A tryptophan lies on a strand near the end of the Immunity protein 7 sequence, offering a broad aromatic face to a binding partner. The site around it also includes a hydrophobic patch of valine, proline and phenylalanine, and several loops with exposed backbone. The binder considered here is a nanobody. All structures and outcomes below are predicted by a model, and none has been measured.

Target sequence: MLAELLTEIERQDEGDGREPLVSLELFFEDNDDHGSIGGNLSEHPGVPAFYATLRRVRDRADVTDVLVGISVVPGGGEWPFSDRVQVVTSAPAGDVHAWVAELVPDSVAQKARAVTVWWG

Starting nanobody: QLQLVESGGGLVQAGGSLRLSCTASGSTGNMGWFRQGPGKEREFVAYIIRNGGYTYYADSVKGRFTISRDNAKNTLYLQMNSLKSEDTAVYYCAAPVDPVNEGRVWGKGTRVTVSS

The two are predicted to dock like this:
Amino acid sequence: MLAELLTEIERQDEGDGREPLVSLELFFEDNDDHGSIGGNLSEHPGVPAFYATLRRVRDRADVTDVLVGISVVPGGGEWPFSDRVQVVTSAPAGDVHAWVAELVPDSVAQKARAVTVWWG
Amino acid sequence: QLQLVESGGGLVQAGGSLRLSCTASGSTGNMGWFRQGPGKEREFVAYIIRNGGYTYYADSVKGRFTISRDNAKNTLYLQMNSLKSEDTAVYYCAAPVDPVNEGRVWGKGTRVTVSS
Repeated sequence: MLAELLTEIERQDEGDGREPLVSLELFFEDNDDHGSIGGNLSEHPGVPAFYATLRRVRDRADVTDVLVGISVVPGGGEWPFSDRVQVVTSAPAGDVHAWVAELVPDSVAQKARAVTVWWG
Repeated sequence: QLQLVESGGGLVQAGGSLRLSCTASGSTGNMGWFRQGPGKEREFVAYIIRNGGYTYYADSVKGRFTISRDNAKNTLYLQMNSLKSEDTAVYYCAAPVDPVNEGRVWGKGTRVTVSS
């Protein structure tokens, strides 16, 4: 899915400096690059564990969506790089933190109607 | 407010080496180097995670450039070897602003000119 992911990232580039936000499927399907998300972790749980956990969060009745923020696009056939995920929810940051605890985020913080989960 | 200051740029002959530094005013998360060549868009060069154990490189610099960091000094480095004329650019250091904002803090850049 790398080509489709790169196409969506380019579609979102409006020159305003905002990080693209992509679906879990676009970021995670066919992605085996442990450095693409959670690369800072000393015991990386694996890209499939990120995908599985984040899908479970998205399936919750109180969650509207879970989107992956794209921080760097290296090029050269390498997977884009994410420092953060946005959980679109009315739930408080403490609840979201508990839902994603196994991914060992560095920070979980609420901003408006989303909770940002950050590895960096 | 986090501030990033690059240094180490200059004029160098093709095949030569330079080492860039970026000093942060405080502790940071993951960090990277980007560059903007004449008439080009800013492009990714290299990225390093907070603990230093994982690095990424643009294909055009792989094997020639090495990113590293010293967290005790809040400093990011880029060792550039085997420089080519196409490496001529303003090099920028970048770090995330904070976990809730979409963006990076950028330094003001350091110019590298590679003469043939």

Residues are numbered sequentially along each chain, not by an antibody scheme. Each design makes one swap in the parent, the best nanobody so far.

## Design 1: I49N

Ile49, in the nanobody's CDR2 loop, rests against the target's Gly39 and Asn40. With I49N, the modelled interaction gets weaker, and the starting nanobody remains the parent. The variant has no reliable predicted placement, so its contacts are unknown. Asparagine is close to isoleucine in size, which suggests that the loss of nonpolar surface matters.

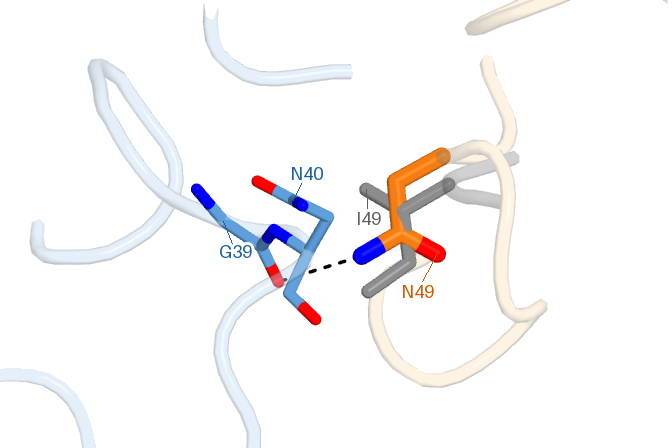
The I49N swap beside target Gly39 and Asn40, with the old side chain in gray, the new one in orange and target residues in blue. Only one of the repeated predictions is pictured each time, with dashes for its possible hydrogen bonds; some don't hold up in repeat predictions, and the text doesn't count them.

## Design 2: R104Y

R104Y replaces an arginine at the end of CDR3 that hydrogen-bonds to the backbone of target Ser71. Computed binding goes up, and this design becomes the parent.

Tyr104 only grazes target Ser71 and Val72, but contacts shift elsewhere. Nanobody Asn30 and Tyr47 give up hydrogen bonds to target Asp83, and Asn30 leaves target Gly120, while nanobody Asn30 and Arg50 both engage target Asn40. The benefit may come from this resettling more than from the ring itself.

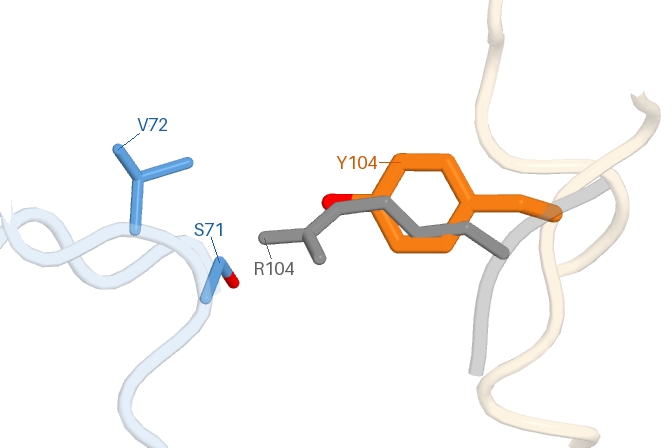
R104Y with target Ser71 and Val72.

## Design 3: E102G

Glu102 in CDR3 sits close to the target's Glu19, another negative charge, and E102G removes its side chain. By the model, this design is less likely to bind, and it is set aside. Gly102 makes only faint contact with target Arg84. Any relief from repulsion is perhaps outweighed by the flexibility that glycine brings to the loop.

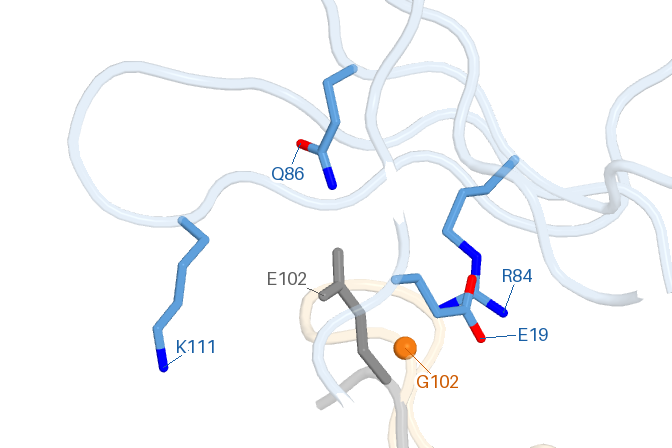
E102G with target Glu19, Arg84, Gln86 and Lys111.

## Design 4: P99L

P99L alters a CDR3 proline that lies against target Trp118 and hydrogen-bonds through its backbone to target Arg84. The modelled interface deteriorates sharply, so Pro99 stays. No trustworthy arrangement emerges for the leucine variant. Proline restricts the backbone and fits compactly on aromatic rings, and leucine probably sacrifices both advantages despite being hydrophobic.

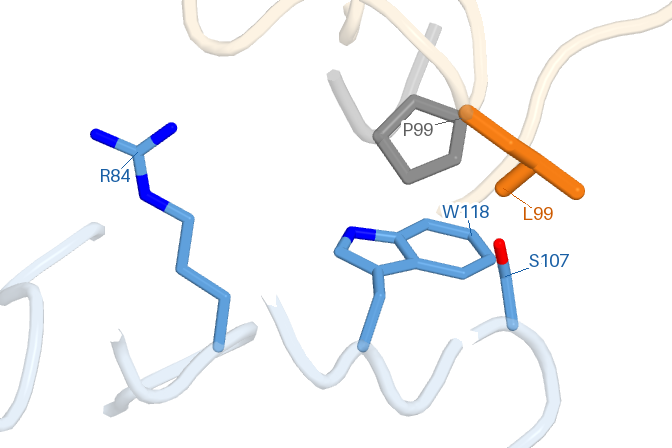
P99L with target Arg84, Ser107 and Trp118.

## Design 5: N51Y

Asn51 in CDR2 hydrogen-bonds to the backbone of target Gly39 and touches target Asn40, to which its own backbone also bonds. N51Y puts an aromatic ring here. Computed binding goes down, and the parent is kept.

Tyr51 spreads over target Asn40, Leu41 and Ser42. Nanobody Ile49 and Tyr56 gain contacts with target Gly35 and Asp33, respectively, but nanobody Asn30 and Ile49 lose target Asn40, and Tyr47 loses target Val72. The added surface apparently fails to repay the disrupted hydrogen bonds.

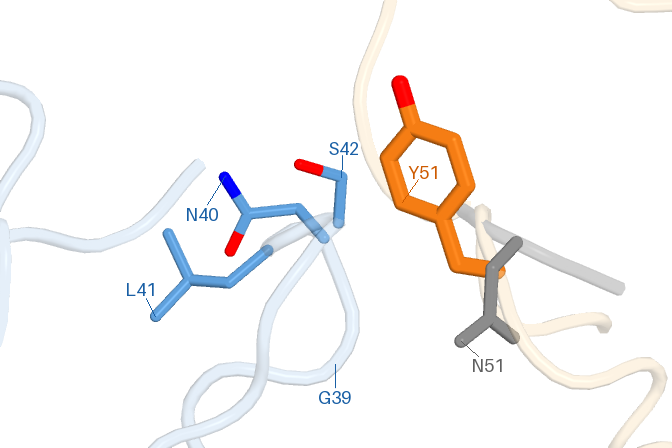
N51Y with target Gly39, Asn40, Leu41 and Ser42, the old binder laid onto the new pose.

## Design 6: V100Y

V100Y enlarges a CDR3 residue whose backbone hydrogen-bonds to target Lys111. The modelled interaction gets weaker, and the swap is dropped. Tyr100 keeps that bond and adds contact with target Ala109, so the contacts do not explain the decline. One possibility is that branched valine better supports the loop's shape beside the target strand.

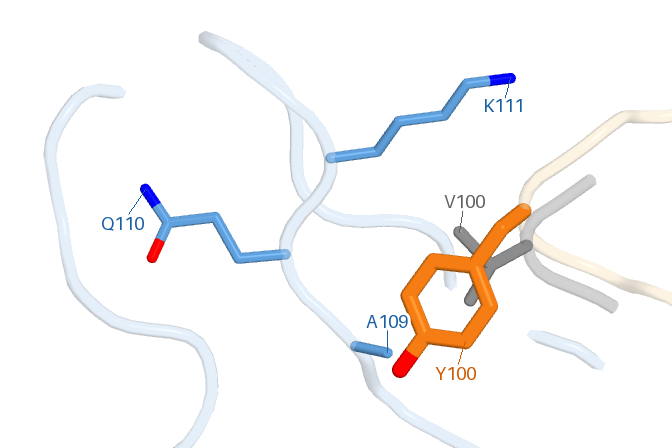
V100Y with target Ala109, Gln110 and Lys111.

## Design 7: Y47I

Tyr47, in the nanobody framework just before CDR2, covers the target's Val72 and Phe81. Y47I exchanges its ring for a smaller aliphatic group. The model makes this design far less likely to bind, and the tyrosine is retained. The variant cannot be placed with confidence. Hydrophobic character alone seems insufficient here, where the reach and flat face of a ring may be needed.

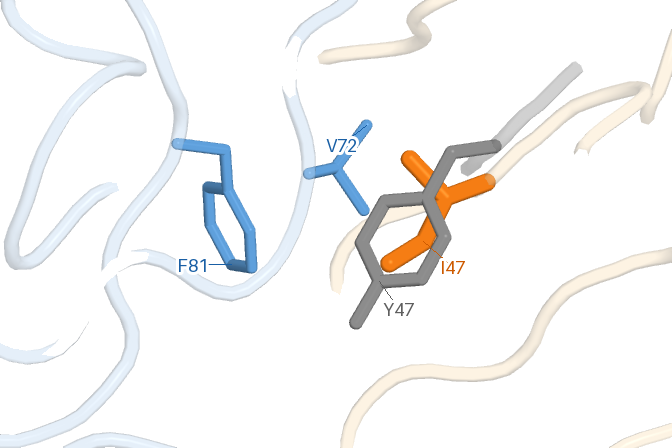
Y47I with target Val72 and Phe81.

## Design 8: N51D

N51D turns the amide of nanobody Asn51, which engages target Gly39 and Asn40, into a carboxylate of nearly the same shape. Computed binding goes down steeply, leaving the parent unchanged. There is no dependable structure to inspect. Aspartate cannot donate a side-chain hydrogen bond to a backbone carbonyl, and it adds negative charge near an acidic target. Taken with N51Y, this suggests a need for a small, neutral donor.

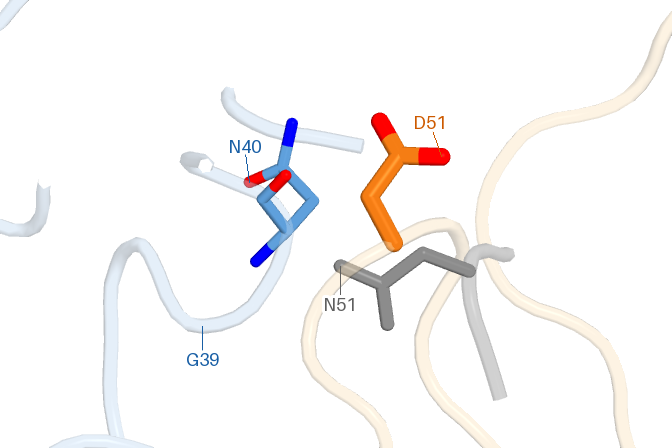
N51D with target Gly39 and Asn40.

## Design 9: G29S

Gly29 in CDR1 has no consistent contact with the target, and G29S gives it a small polar side chain. The modelled interface improves greatly, and the swap joins R104Y in the parent.

Ser29 nestles against target Trp118 and Gly120, although nanobody Phe44 loses touch with target Pro74. Serine probably fills unused space beside the tryptophan, and replacing glycine may also steady the loop.

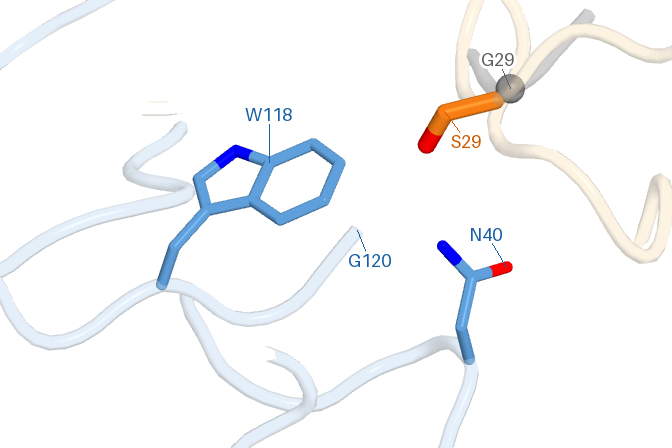
G29S with target Asn40, Trp118 and Gly120.

## Design 10: P96Y

Pro96, near the start of CDR3, only brushes the target's Asp83 and Arg84. With P96Y, the modelled interaction gets much weaker, and the design is discarded. Tyr96 leans on target Arg84 and hydrogen-bonds to it, while nanobody Pro99 loses contact with target Ser107. The proline's value may lie in shaping CDR3, a role that new direct contacts cannot replace.

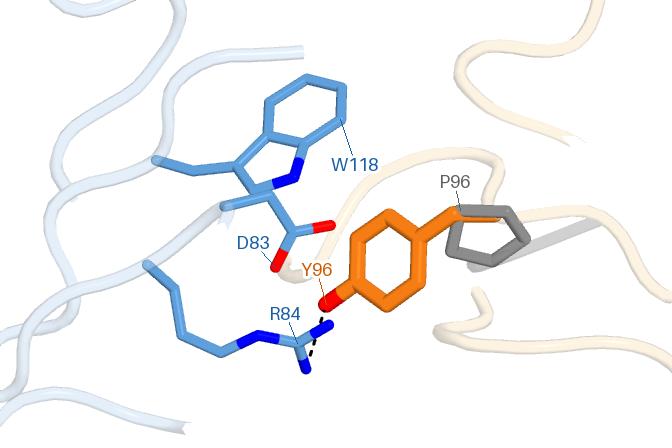
P96Y with target Asp83, Arg84 and Trp118.

## Design 11: Y104A

Y104A trims the nanobody tyrosine that lightly touches target Ser71 and Val72. Computed binding goes down, so Tyr104 is kept. Alanine makes no lasting contact with the target. Since tyrosine fares better than both arginine and alanine, its ring seems to contribute something, whether through glancing contact or through support of CDR3.

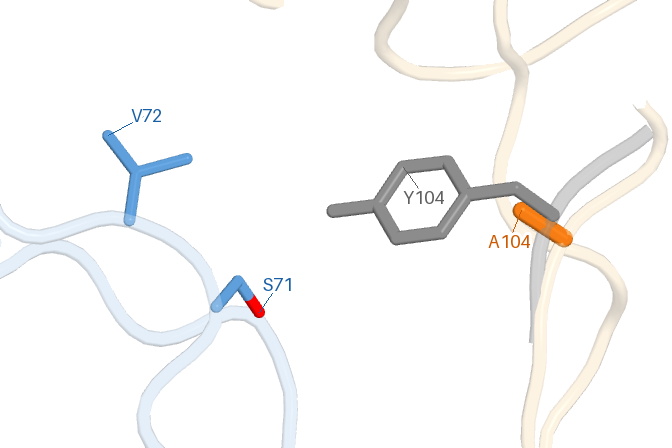
Y104A with target Ser71 and Val72.

## Design 12: P99W

In the current parent, Pro99 sits among target Ser107, Thr116 and Trp118. P99W substitutes the largest aromatic side chain. This design is much less likely to bind, by the model, and is not carried forward.

Trp99 touches target Ser107, Ala109 and Trp118. Farther away, nanobody Phe44 regains target Pro74, but nanobody Asp59 and Lys62 lose contacts with target Gly75. The bulk may tilt the whole binder, and as with leucine, proline's backbone constraint is gone.

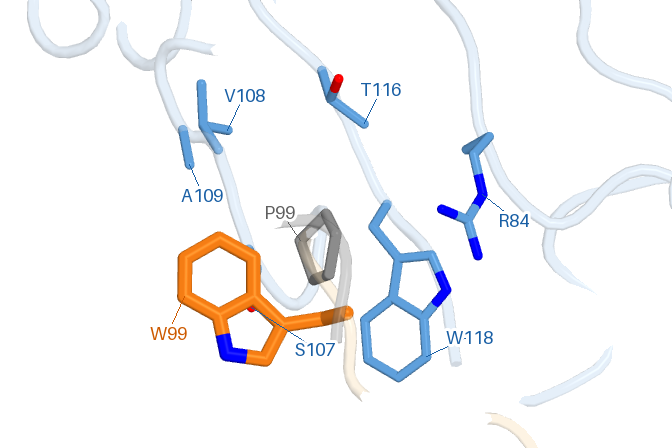
P99W with target Arg84, Ser107, Val108, Ala109, Thr116 and Trp118.

## Design 13: I49T

Nanobody Ile49 now contacts target Phe81 as well as Gly39 and Asn40. I49T keeps a branched side chain but makes it shorter and more polar. The modelled interface deteriorates markedly, and isoleucine stays.

Thr49 touches target Gly39 and bonds to its backbone, but no longer reaches Asn40 or Phe81. Although contacts appear elsewhere, nanobody Asn30, Arg50 and Asn51 lose hydrogen bonds to target Gly39 or Asn40. Isoleucine's fit seems to keep these neighbours aligned.

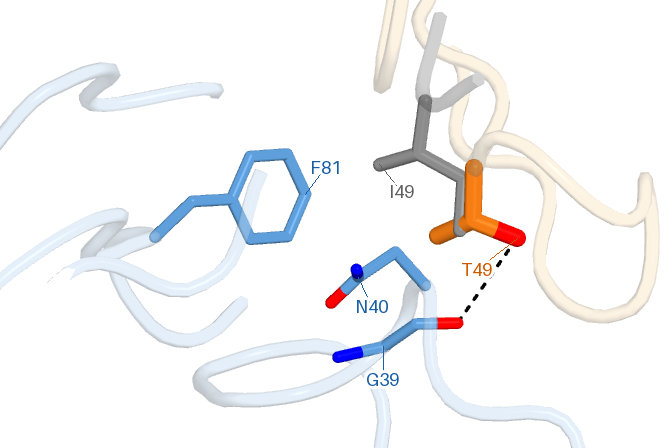
I49T with target Gly39, Asn40 and Phe81.

## Design 14: R50P

Arg50 in CDR2 lies against target Asn40, bonds to it through the nanobody backbone, and also hydrogen-bonds to the backbone of target Gly120. After R50P, computed binding goes down sharply, and the parent stands. The model finds no convincing placement for the variant. Proline lacks both a backbone NH and arginine's reach, so it could break these bonds as well as distort the loop.

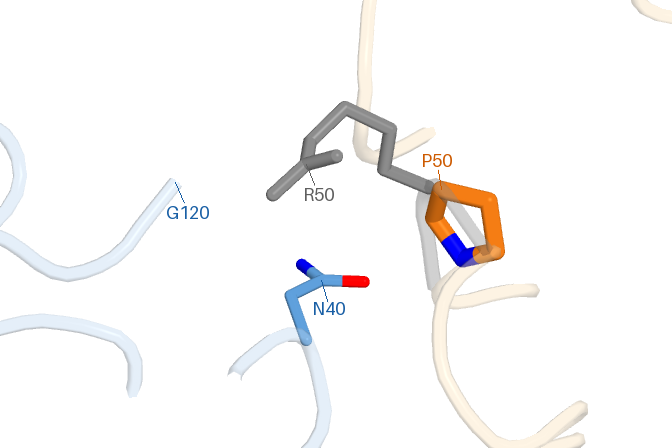
R50P with target Asn40 and Gly120, the variant laid onto the earlier design's pose.

## Design 15: I49V

I49V removes a single carbon from the nanobody side chain that spans target Gly39, Asn40 and Phe81. The modelled interaction gets far weaker, and the swap is rejected.

Val49 reaches only Gly39. Nanobody Phe44 and Tyr56 gain contacts, but the same hydrogen bonds from Asn30, Arg50 and Asn51 disappear as with threonine. Because valine is nonpolar, polarity alone cannot account for the results at this position. Isoleucine's full length appears to matter too.

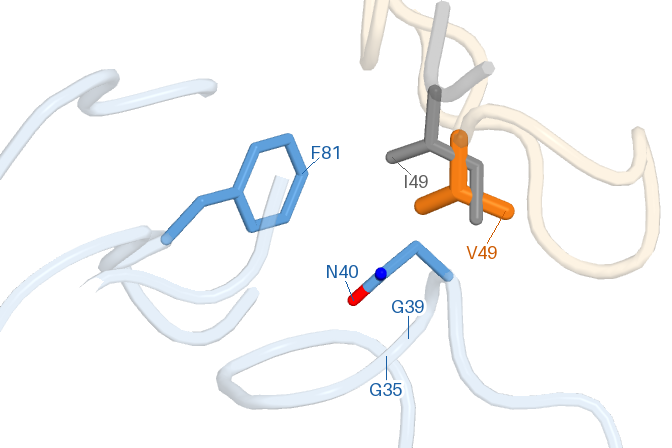
I49V with target Gly35, Gly39, Asn40 and Phe81.

## Design 16: Y56H

Tyr56, at the far edge of CDR2, lies on target Pro74 and Phe81 and hydrogen-bonds to the backbone of target Gly35. Y56H introduces a smaller, more polar ring. The model rates this design far less likely to bind, and it is not retained. Its position on the target is uncertain. Histidine plausibly offers too little nonpolar surface to cover the patch.

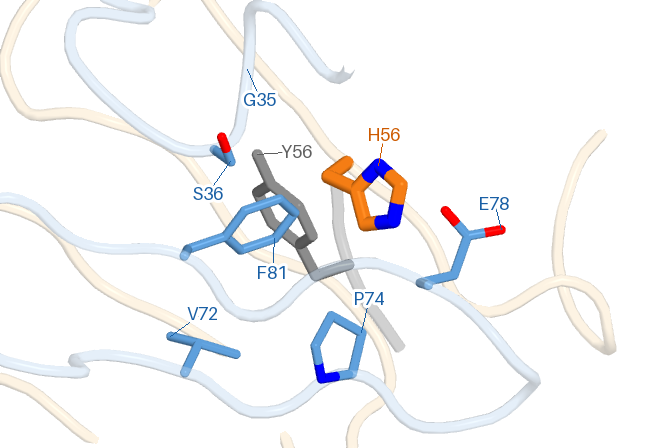
Y56H with nearby target residues, including Gly35, Pro74 and Phe81.

## Design 17: Y56F

Y56F removes only the hydroxyl from the same nanobody tyrosine, which bonds to target Gly35 and covers Pro74 and Phe81. The modelled interaction gets stronger, making this design the new parent.

Phe56 keeps the contacts with Pro74 and Phe81 and rests against Gly35 without a hydrogen bond. The hydroxyl's bond may not have repaid the cost of taking it out of water. Alongside the histidine result, this points to a preference for a nonpolar ring.

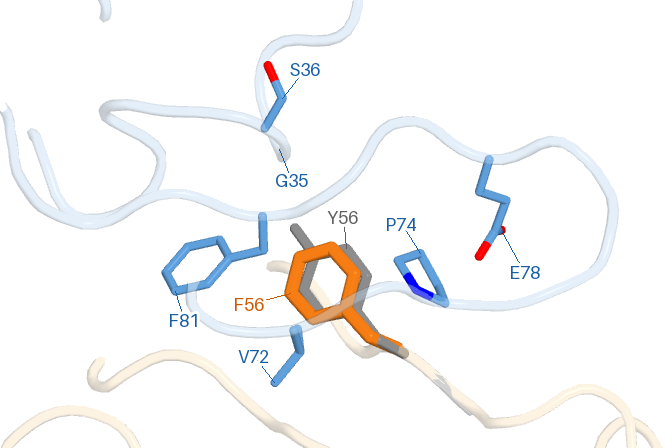
Y56F with nearby target residues, including Gly35, Pro74 and Phe81.

## Design 18: Y47S

Y47S keeps a hydroxyl at nanobody position 47 but removes the ring that lies over target Val72 and Phe81. The modelled interface deteriorates severely, so Tyr47 remains. As with isoleucine, no reliable complex is predicted. Both results fit a need for a large aromatic side chain, though neither isolates the role of tyrosine's hydroxyl.

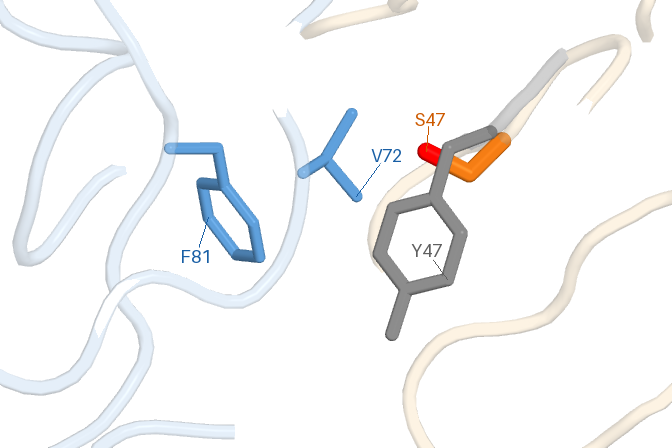
Y47S with target Val72 and Phe81.

## Design 19: R50G

R50G strips the side chain from nanobody Arg50, which links target Asn40 and Gly120. Computed binding goes down, and arginine is kept. Gly50 has no persistent target contact. Nanobody Asn30 and Asn51 also lose hydrogen bonds to target Asn40, and Phe56 slips from target Gly35. Glycine probably loosens CDR2, although it retains the backbone NH, which may be why it costs less than proline.

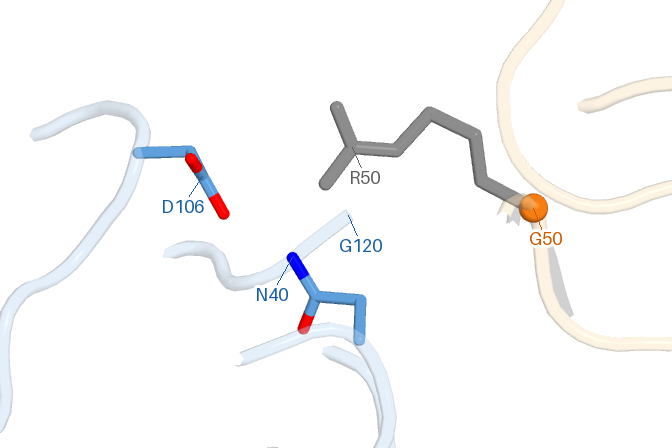
R50G with target Asn40, Asp106 and Gly120.

## The resulting nanobody

Design 17 is the best overall. It carries G29S, Y56F and R104Y, its interface is predicted with confidence, and by the model it is far more likely to bind than the starting nanobody.

Final sequence: QLQLVESGGGLVQAGGSLRLSCTASGSTSNMGWFRQGPGKEREFVAYIIRNGGYTFYADSVKGRFTISRDNAKNTLYLQMNSLKSEDTAVYYCAAPVDPVNEGYVWGKGTRVTVSS

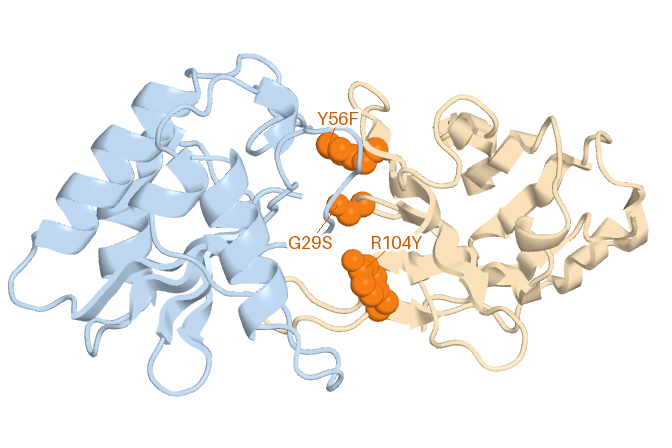
The whole final complex, with the target in pale blue, the nanobody in pale orange and the side chains changed by G29S, Y56F and R104Y as orange spheres.

## What the target wants from a binder

Over the target's Val72, Pro74 and Phe81, the predictions favor broad nonpolar cover: tyrosine at nanobody position 47, phenylalanine at 56 and a full-length isoleucine at 49. Ile49 also bridges to the target's Gly39 and Asn40, where nanobody Asn30, Arg50 and Asn51 form a hydrogen-bond network. There the model prefers arginine to proline or glycine at 50, and a small neutral amide at 51.

Around target Trp118, compact residues are favored, with serine at nanobody position 29 and proline at 99. Elsewhere in CDR3, the preferred residues are Pro96, Val100, Tyr104 and even Glu102, despite its nearness to target Glu19. Nanobody Tyr57, Asp59 and Lys62 also hold the target loop from Gly75 to Glu78, though no swap tests them.

The predictions argue against shrinking positions 47 or 49, putting a more polar ring at 56, placing an acid at 51, or adding bulk at 51, 96, 99 or 100. They also disfavor glycine at 50 or 102. On this target, a new contact appears to be worth little if it disturbs the loop shapes and hydrogen bonds already in place.